# Reading a nanobody interface on a DUF3151 protein

The target, a DUF3151 domain-containing protein from Actinomycetota: MSDEALVDALSQAVISGRRDAVAAVVADWPRHLAGWACLGDLGRDPMESYAAYRVGYHRGLDRLRQSGWRGSGYVRWQHPTNRGFLRSLAGLARIADLIGEQDEAERCELFLHQLDPGWSHTLLEEST

The starting binder, a 113-residue nanobody numbered sequentially along its chain: QVQLVESGGGLVQPGRSLRLSCAASGYTVSYGYTAWYRQAPGKQRELVASIFASGYINYADSVKGRFTISRDNGKNTVYLQMNSLKPEDTAVYYCNVGFYSYWGQGTQVTVSS

Predicted structure:
């Protein structure tokens, strides 16, 4: 399955609210970061969302470091390959805030702006 | 396509009540996350209330005890009951589903004497 076809399938499952369909895609492709972000979007409670976003975030960091990222390079939203990671980090920031983990929420927000100096949560609204 | 239609806003005196509705199509509110946000002129959009598929509910501190979020799965609609309204509640209220994914056009709530 091509990456575009996978992203399209995930988008349709999220639109229809098909959490089981998204979970099936993630089970088949557990390193696909957008899949984890989508699963987080469909969390049945805050902790399901938190866990899924956390996985997308950590796998995204692994991928960046394996690609030579050394902690200071930009990871910009304008490049589609970065979006699964950035969505996961943004979701994690929101859930951390919701559950009262304020230090983690702030860390995630600062990190988003370090990665993409032009970051705004409205970017998530425009792409969907 | 996902569409969200907010309604129920208006001009009311302090201490009165309003009930906002968010009717969804193309998205099943019982399967996911739905939230109400508000934005006053010159301010950032802020979370007011949210409800997860499980029924877990969260409120902003400024509205706890006054506002109640609920949903009617049969009508695919989420509500915000706003009691004891204050001038500081004046804002455009937005319905949001899927975290950042889909937003309604908003409904104006004005609380003034």
């Amino acid at each position: 399955m091509s990456d575009e076809a996978l992203v399209d399938a995930l988008s349709q499952a999220v639109i229809s609210g098909r959490r089981d369909a998204v979970a099936a895609v993630v089970a088949d492709w557990p390193r696909h970061l957008a899949g984890w972000a989508c699963l987080g979007d469909l969390g049945r409670d805050p902790m399901e969302s938190y866990a899924a976003y956390r996985v997308g975030y950590h796998r995204g960091l692994d991928r960046l470091r394996q690609s030579g990222w050394r902690g200071s390079g930009y990871v910009r939203w304008q490049h589609p390959t970065n979006r699964g990671f950035l969505r996961s980090l943004a979701g994690l920031a929101r859930i951390a805030d919701l559950i009262g983990e304020q230090d983690e929420a702030e860390r995630c927000e600062l990190f988003l702006h370090q990665l993409d100096p032009g970051w705004s949560h409205t970017l998530l609204e425009e792409s969907t | 396509q996902v569409q969200l239609v907010e309604s129920g806003g208006g001009l009311v005196q302090p201490g009165r009540s309003l009930r906002l509705s968010c009717a969804a199509s193309g998205y099943t509110v019982s399967y996911g996350y739905t939230a109400w946000y508000r934005q006053a002129p010159g301010k950032q959009r802020e979370l007011v209330a949210s409800i997860f598929a499980s029924g877990y509910i969260n409120y902003a501190d400024s509205v706890k005890g006054r506002f109640t979020i609920s949903r009617d799965n049969g009508k695919n609609t989420v509500y915000l009951q706003m009691n004891s309204l204050k001038p500081e509640d004046t804002a455009v209220y937005y319905c949001n589903v899927g975290f950042y994914s889909y937003w309604g056009q908003g409904t104006q709530v004005t609380v003034s004497s």

The site spans several target helices and a loop containing Arg44 and Asp45. The binder's CDR2 lies against that loop and the nearby Pro46 and Leu98, while CDR3 meets target Asp41, Arg94, Ile95 and Leu124. In the framework, binder Arg45 forms a salt bridge with target Glu125, and binder Trp103 packs against the same glutamate.

All structures and outcomes here come from computation, with no experimental measurement behind them. Each step edits the best design so far, called the parent, and is compared with it. Edited residues always belong to the binder, and the residues they touch belong to the target.

## CDR2 and the neighbouring loops

Step 1. What does Gly26Leu + Phe52Ser do? Gly26 in CDR1 only grazes Ile15, while Phe52 in CDR2 packs against Arg44, Asp45, Pro46 and Leu98.

Prediction: The variant ranks lower, with no reliable pose. Serine probably cannot cover the surface that the ring does, though the leucine may contribute too.

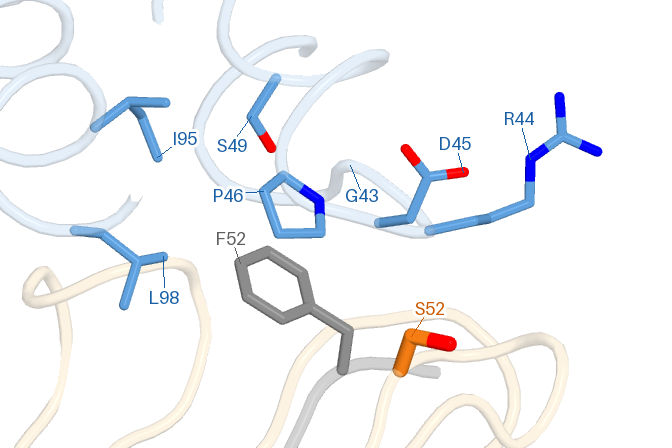
Phe52Ser near target Arg44, Pro46 and Leu98, with the old side chain gray, the new one orange and target residues blue. Only one of the repeated predictions is pictured each time, with dashes for its possible hydrogen bonds; the description keeps to bonds found in a majority of the models.

Step 2. How does Ser54Trp + Ser101Asn fare? Ser54 in CDR2 hydrogen-bonds to the backbone of Arg44, and the backbone of Ser101 in CDR3 bonds to Thr128.

Prediction: It scores below the parent, and its placement is uncertain. A bulky indole may crowd the close approach of the two backbones, but the edits cannot be separated.

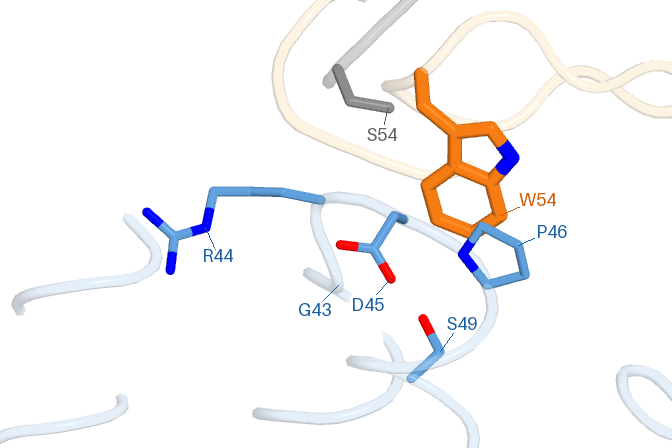
Ser54Trp beside target Arg44, Asp45 and Pro46.

Step 3. What follows from Gly32Val + Tyr56Trp? Gly32 in CDR1 has no lasting contact, and Tyr56 in CDR2 rests on Pro46.

Prediction: The modelled interaction gets much stronger, and this becomes the parent. Trp56 touches both Pro46 and Leu98, plausibly burying more nonpolar surface. Val32 makes no steady contact but could stiffen its loop, so neither edit earns sole credit.

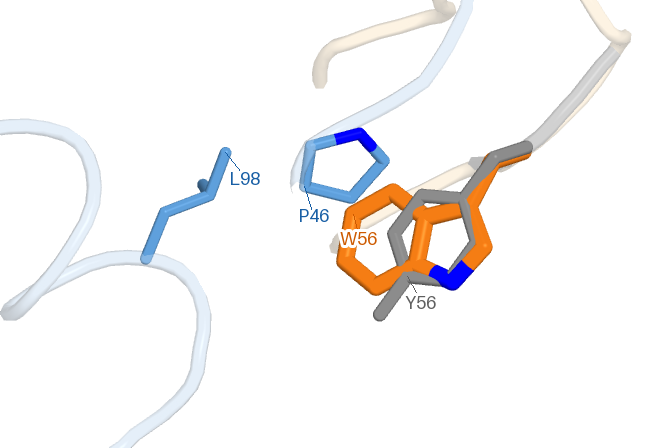
Tyr56Trp with target Pro46 and Leu98.

## CDR3 and its partners in CDR1 and CDR2

Step 4. What happens with Ser101Tyr alone? In the parent, this serine packs against Thr128.

Prediction: The variant scores far above the parent and replaces it. Tyr101 packs on Val14, Asp41 and Thr128 and hydrogen-bonds to Asp41 and Arg87. Binder Ala53 also gains a backbone bond to target Arg44. Tyrosine seems to suit this mixed patch because its ring fills space while its hydroxyl reaches charged partners.

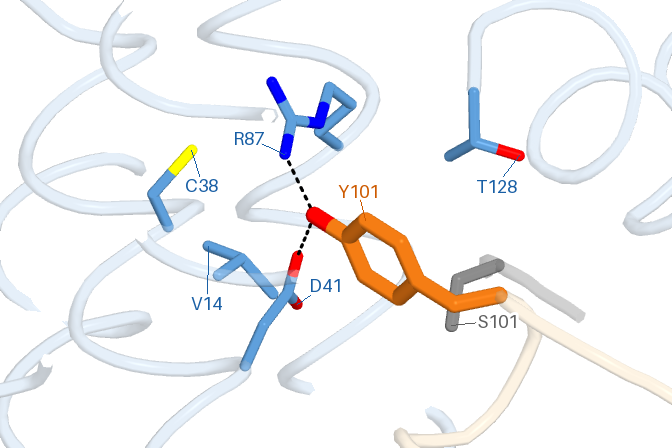
Ser101Tyr among target Val14, Asp41, Arg87 and Thr128.

Step 5. Where does Phe52Val + Phe99Val rank? Phe52 covers the Arg44 to Pro46 stretch and Leu98, while Phe99 in CDR3 lies against Asp41, Arg94 and Ile95.

Prediction: Far lower, and no dependable pose emerges. Valine keeps both positions nonpolar but has much less reach, which suggests that size or shape matters at one or both.

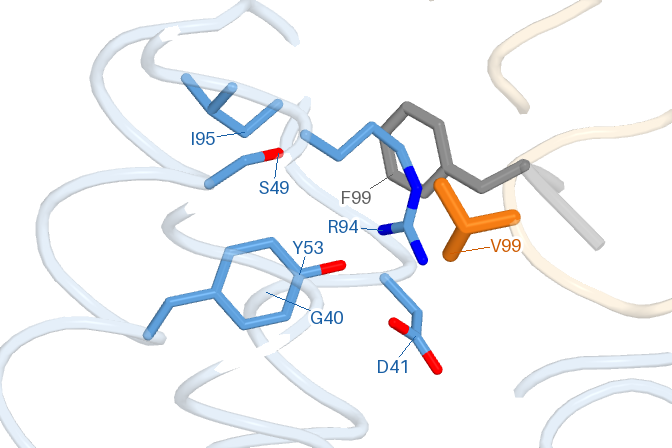
Phe99Val, laid onto the parent's pose, near target Asp41, Arg94 and Ile95.

Step 6. What about Ala53Gly + Trp56Tyr + Tyr100His? Ala53 in CDR2 packs on Arg44 and bonds to it backbone to backbone, and Trp56 sits on Pro46. Tyr100 in CDR3 hydrogen-bonds to Asp41 and Arg87 and packs on Asp41, Arg94, Leu124 and Thr128.

Prediction: This variant is predicted to bind more weakly. Gly53 keeps the backbone bond, Tyr56 touches Pro46 and Leu98, and binder Tyr27 gains contact with target Gly17. His100 retains only Leu124. Either smaller ring could be responsible, and the contacts do not settle which.

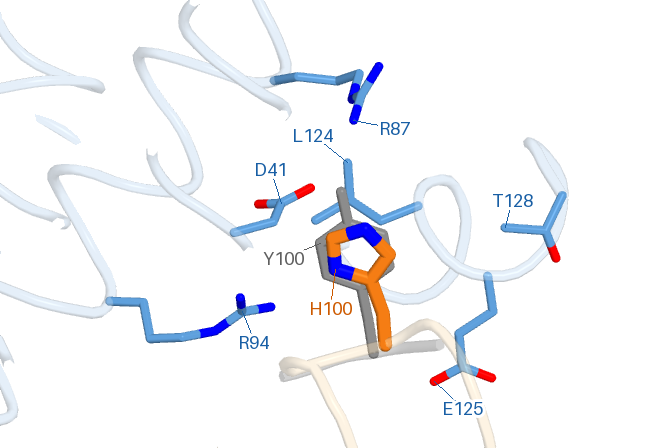
Tyr100His near target Asp41, Arg87 and Leu124.

Step 7. How does Ala53Trp + Tyr100Ala compare? Ala53 sits tight against Arg44, and Tyr100 spans the surface from Asp41 to Leu124.

Prediction: It scores far below the parent, without a trustworthy pose. The edits probably add bulk where there is little room and remove a ring where packing helps.

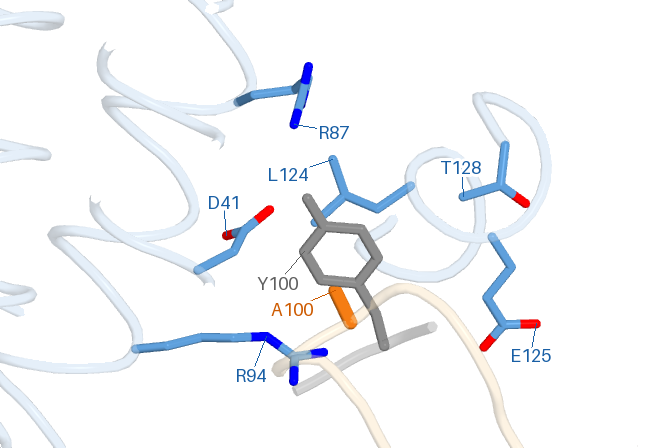
Tyr100Ala with target Asp41, Arg94 and Leu124.

Step 8. What comes of Val32Tyr + Phe52Arg + Tyr100Leu? Val32 brushes Gly17 and Leu42, Phe52 lies over the Arg44 loop and Leu98, and Tyr100 bonds to Asp41 and Arg87.

Prediction: The design ranks much lower, and the model cannot place it with confidence. Arginine may bring an unwelcome charge beside target Arg44 and Leu98, but any of the three edits could be at fault.

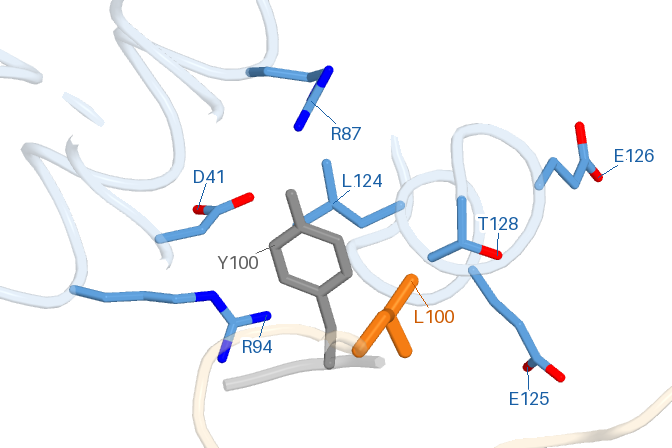
Tyr100Leu facing target Asp41, Arg87 and Leu124.

Step 9. What does Tyr100His do by itself? The tyrosine bonds to Asp41 and Arg87, with packing that includes Arg94, Leu124 and Thr128.

Prediction: It scores about level with the parent, which stays. His100 hydrogen-bonds to Asp41 and packs on Leu124, so a smaller polar ring appears sufficient. The drop in step 6 therefore probably involves the CDR2 edits.

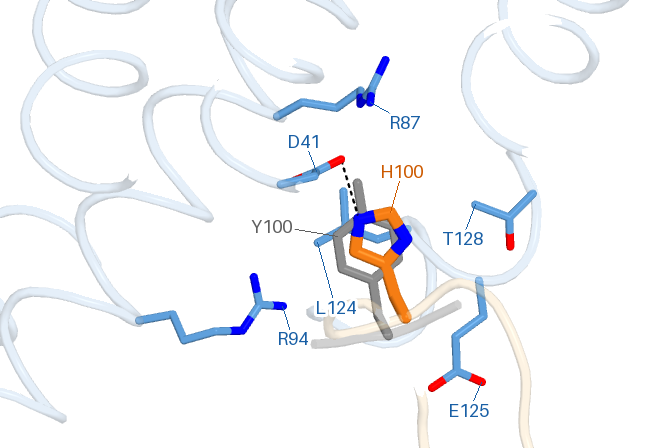
Tyr100His as a single edit, with target Asp41, Arg87 and Leu124.

Step 10. What is the effect of Ser54Gly + Phe99Asn + Tyr102Asn? Ser54 bonds to the Arg44 backbone and touches Asp45. Phe99 packs on Asp41, Arg94 and Ile95, and Tyr102 in CDR3 on Ile15.

Prediction: The modelled interaction gets much weaker. Gly54 keeps only the backbone-to-backbone bond, Asn99 trades its packing for a hydrogen bond to Asp41, and Asn102 has no steady partner. Binder Ala53 and Tyr100 lose their bonds to target Arg44 and Asp41, respectively. Although binder Tyr33 and Phe52 pick up packing, it apparently cannot offset these losses.

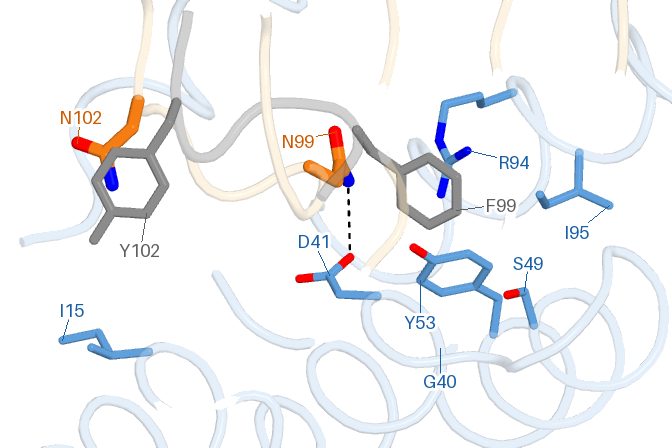
Phe99Asn + Tyr102Asn with target Ile15, Asp41, Arg94 and Ile95.

Step 11. How does Ala53Gly + Gly98Ala + Tyr100His score? Ala53 contacts Arg44, Gly98 in CDR3 has no steady partner, and Tyr100 reaches Asp41, Arg87, Arg94, Leu124 and Thr128.

Prediction: Above the parent, so all three edits are carried forward. Gly53 keeps its backbone bond, His100 packs on Leu124 and Thr128, and Ala98 still makes no lasting contact. Binder Tyr27 in CDR1 now bonds to the backbone of target Val14 and packs on Ile15 and Gly17. Unlike step 6, this variant keeps Trp56 and adds Ala98. Subtle reshaping of the loops may explain the gain, but no single edit is isolated as its cause.

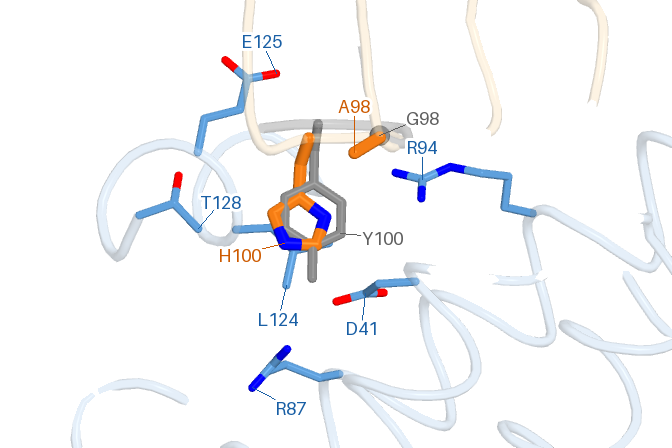
Tyr100His + Gly98Ala near target Arg94, Leu124 and Thr128.

## The surface around target Leu98 and the flanking contacts

Step 12. What does Tyr33Ser + Phe52Tyr + Tyr102Phe change? Tyr33 in CDR1 lightly touches Gly43 and Leu98, Phe52 packs on the Arg44 to Pro46 stretch and Leu98, and Tyr102 skims Ile15.

Prediction: Binding is expected to be much weaker. Tyr52 keeps the same partners, Phe102 packs on Ile15 and Ser33 grazes Gly43, so the edited sites explain little. Elsewhere, binder Trp56 loses target Ile99, binder Phe99 loses Ile95, and binder Asn58 loses its bond to the Leu98 backbone. The fit against this helix seems to loosen.

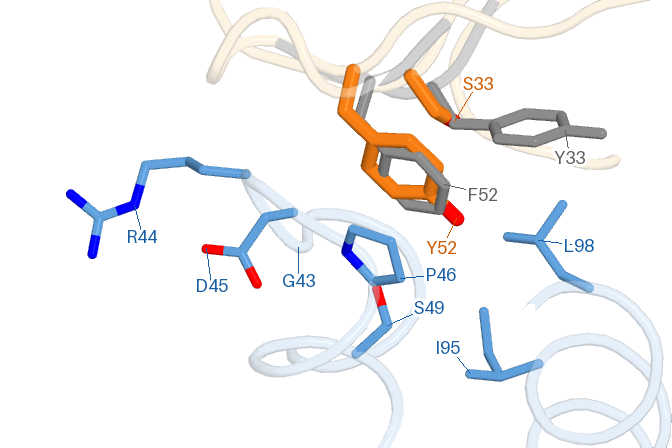
Phe52Tyr + Tyr33Ser near target Gly43, Arg44, Pro46 and Leu98.

Step 13. What happens with Trp56Val alone? The tryptophan now lies across Pro46, Leu98 and Ile99.

Prediction: The variant ranks far lower and has no reliable pose. Valine is probably too short to span this nonpolar patch, which both tyrosine and tryptophan can reach.

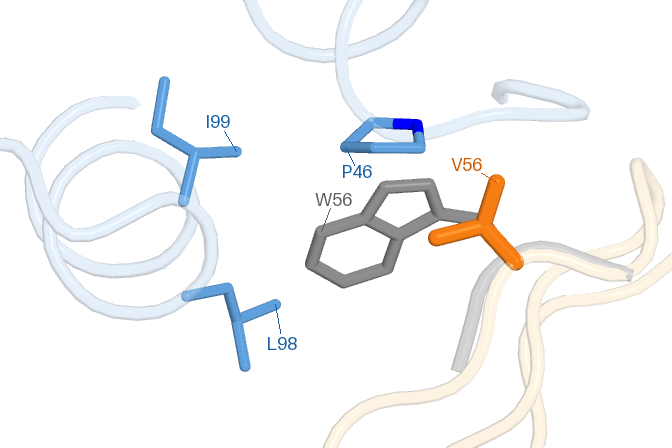
Trp56Val, laid onto the parent's pose, with target Pro46, Leu98 and Ile99.

Step 14. How does Tyr33Asp + Ser50Pro fare? Tyr33 brushes Gly43 and Leu98, and Ser50 in CDR2 just reaches Leu98.

Prediction: It scores well below the parent. Asp33 forms a salt bridge with Arg94, and Pro50 still only grazes Leu98. Binder Tyr27 loses its bond to target Val14, while binder Asn58 and Phe99 lose packing on Leu98 and Asp41, respectively. The charge pair may not repay the cost of shedding water, or proline may distort its strand.

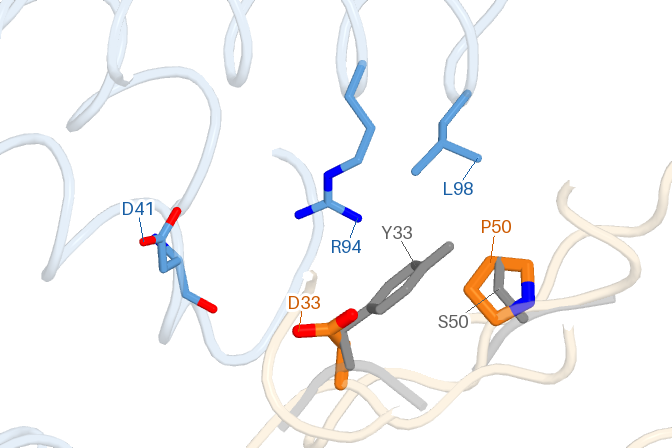
Tyr33Asp + Ser50Pro with target Asp41, Arg94 and Leu98.

Step 15. Where does Ser50Pro + Phe99Arg land? Ser50 is in slight contact with Leu98, and Phe99 rests on Asp41, Arg94 and Ile95.

Prediction: Much lower in rank, with a shifted pose. Pro50 packs on Leu98. Arg99 bonds to Ser11 and packs on Val14 and Asp41, but sits near the like charge of Arg87. Binder Tyr31 and Tyr33 gain contacts, whereas Tyr27 loses target Val14 and Gly17, and the framework salt bridge to Glu125 breaks. Arginine seems a poor substitute for the ring, though proline may share the blame.

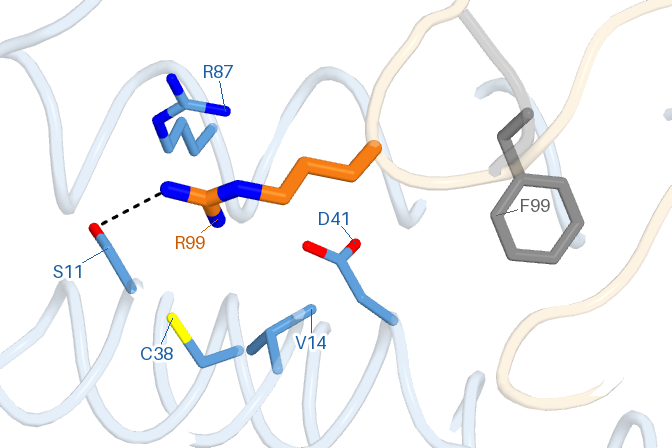
Phe99Arg, with the old binder laid onto the new pose, near target Ser11, Val14, Asp41 and Arg87.

Step 16. What results from Ser54Trp + Phe99Glu? Ser54 meets the Arg44 backbone and Asp45, while Phe99 packs on Asp41, Arg94 and Ile95.

Prediction: The variant scores far below the parent, and its pose is unresolved. Glutamate could be repelled by Asp41, and Trp54 may crowd the loop, as suspected in step 2.

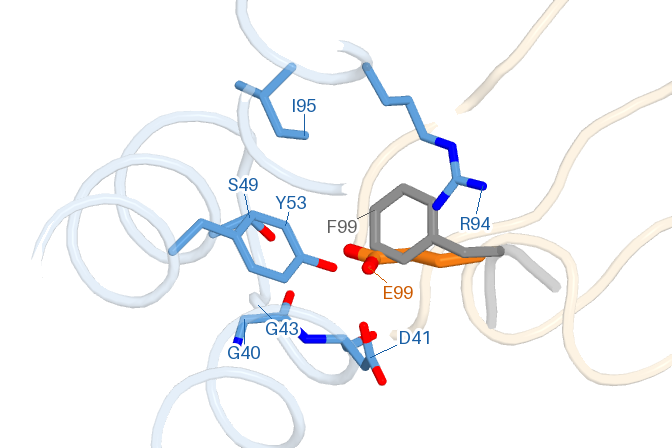
Phe99Glu, laid onto the parent's pose, beside target Asp41, Arg94 and Ile95.

Step 17. How does Ser50Arg + Phe99Tyr + His100Asn compare? Ser50 skims Leu98, Phe99 contacts Asp41, Arg94 and Ile95, and His100 packs on Leu124 and Thr128.

Prediction: It ranks far lower, with no convincing placement. Tyrosine preserves the ring at 99, but its hydroxyl may not fit. Added bulk at 50 or the lost ring at 100 could equally be responsible.

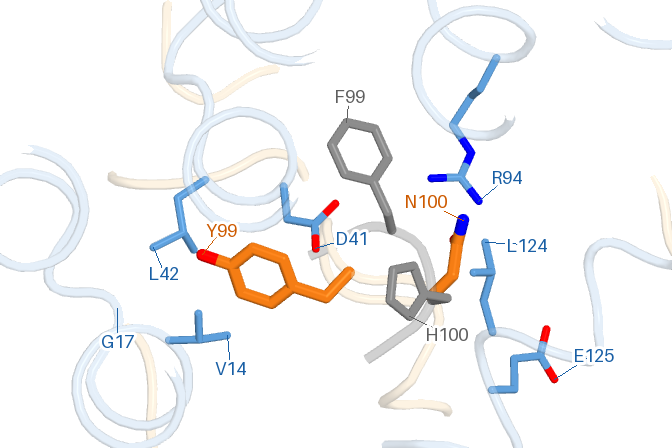
Phe99Tyr + His100Asn, laid onto the parent's pose, near target Asp41, Arg94 and Leu124.

Step 18. What does Tyr27Trp + Tyr31Lys + Ser50Arg do? Tyr27 bonds to the Val14 backbone and packs on Ile15 and Gly17. Tyr31 in CDR1 grazes Leu42, Gly43 and Arg44, and Ser50 grazes Leu98.

Prediction: The modelled interaction gets far weaker. Trp27 packs on Gly17 and Leu42 but lacks the Val14 bond, Lys31 only brushes Arg44, and Arg50 packs on Leu98. Binder Trp56 loses target Ile99, Asn58 its bond to Leu98, and Trp103 its packing on Glu125. Such scattered losses suggest that the larger side chains disturb the whole fit.

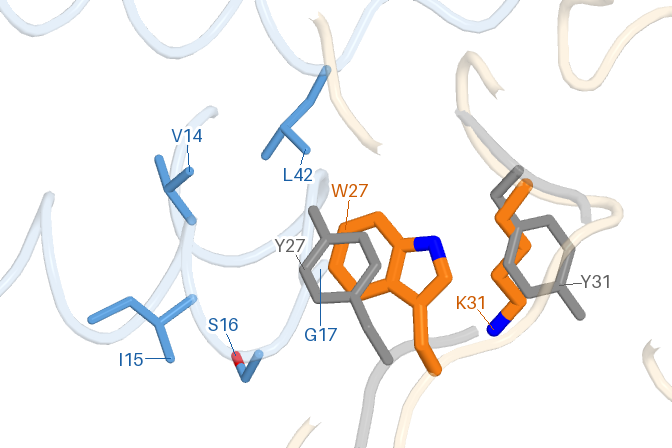
Tyr27Trp + Tyr31Lys near target Val14, Ile15, Gly17 and Leu42.

## What the target asks of a binder

The best design comes from step 11. It carries Gly32Val + Ala53Gly + Tyr56Trp + Gly98Ala + Tyr100His + Ser101Tyr, ranks far above the start and has a confidently predicted interface.

Its sequence: QVQLVESGGGLVQPGRSLRLSCAASGYTVSYVYTAWYRQAPGKQRELVASIFGSGWINYADSVKGRFTISRDNGKNTVYLQMNSLKPEDTAVYYCNVAFHYYWGQGTQVTVSS

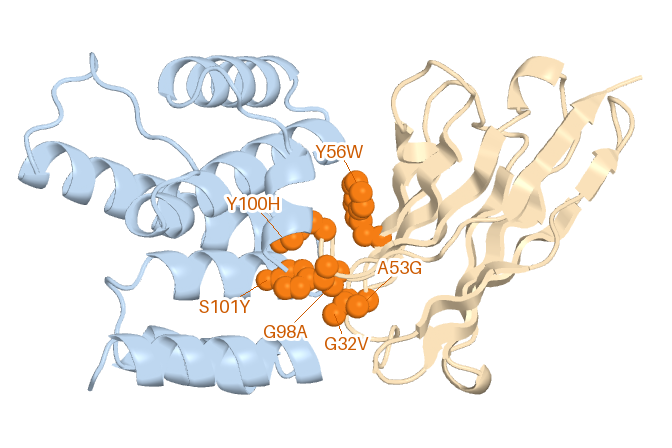
The final complex, with the target pale blue, the binder pale orange and side chains that differ from the start as orange spheres.

In CDR2, the predictions favor Phe52 and Trp56 over the nonpolar surface around target Pro46 and Leu98. They also favor small residues at 53 and 54, whose backbones bond to target Arg44. In CDR3, they favor Phe99 against target Arg94 and Ile95, histidine or tyrosine at 100 by Leu124, and Tyr101 bonding to Asp41 and Arg87. Binder Tyr27, Asn58, Arg45 and Trp103 supply the surrounding contacts.

The predictions argue against shrinking Trp56 to valine, replacing either phenylalanine, putting tryptophan at 53 or 54, and placing proline or arginine at 50. Only the first of these is tested alone, so the others are less certain. Overall, the models favor well-fitted aromatic rings and intact backbone bonds, and a new salt bridge or hydrogen bond does not rescue a design that loses them.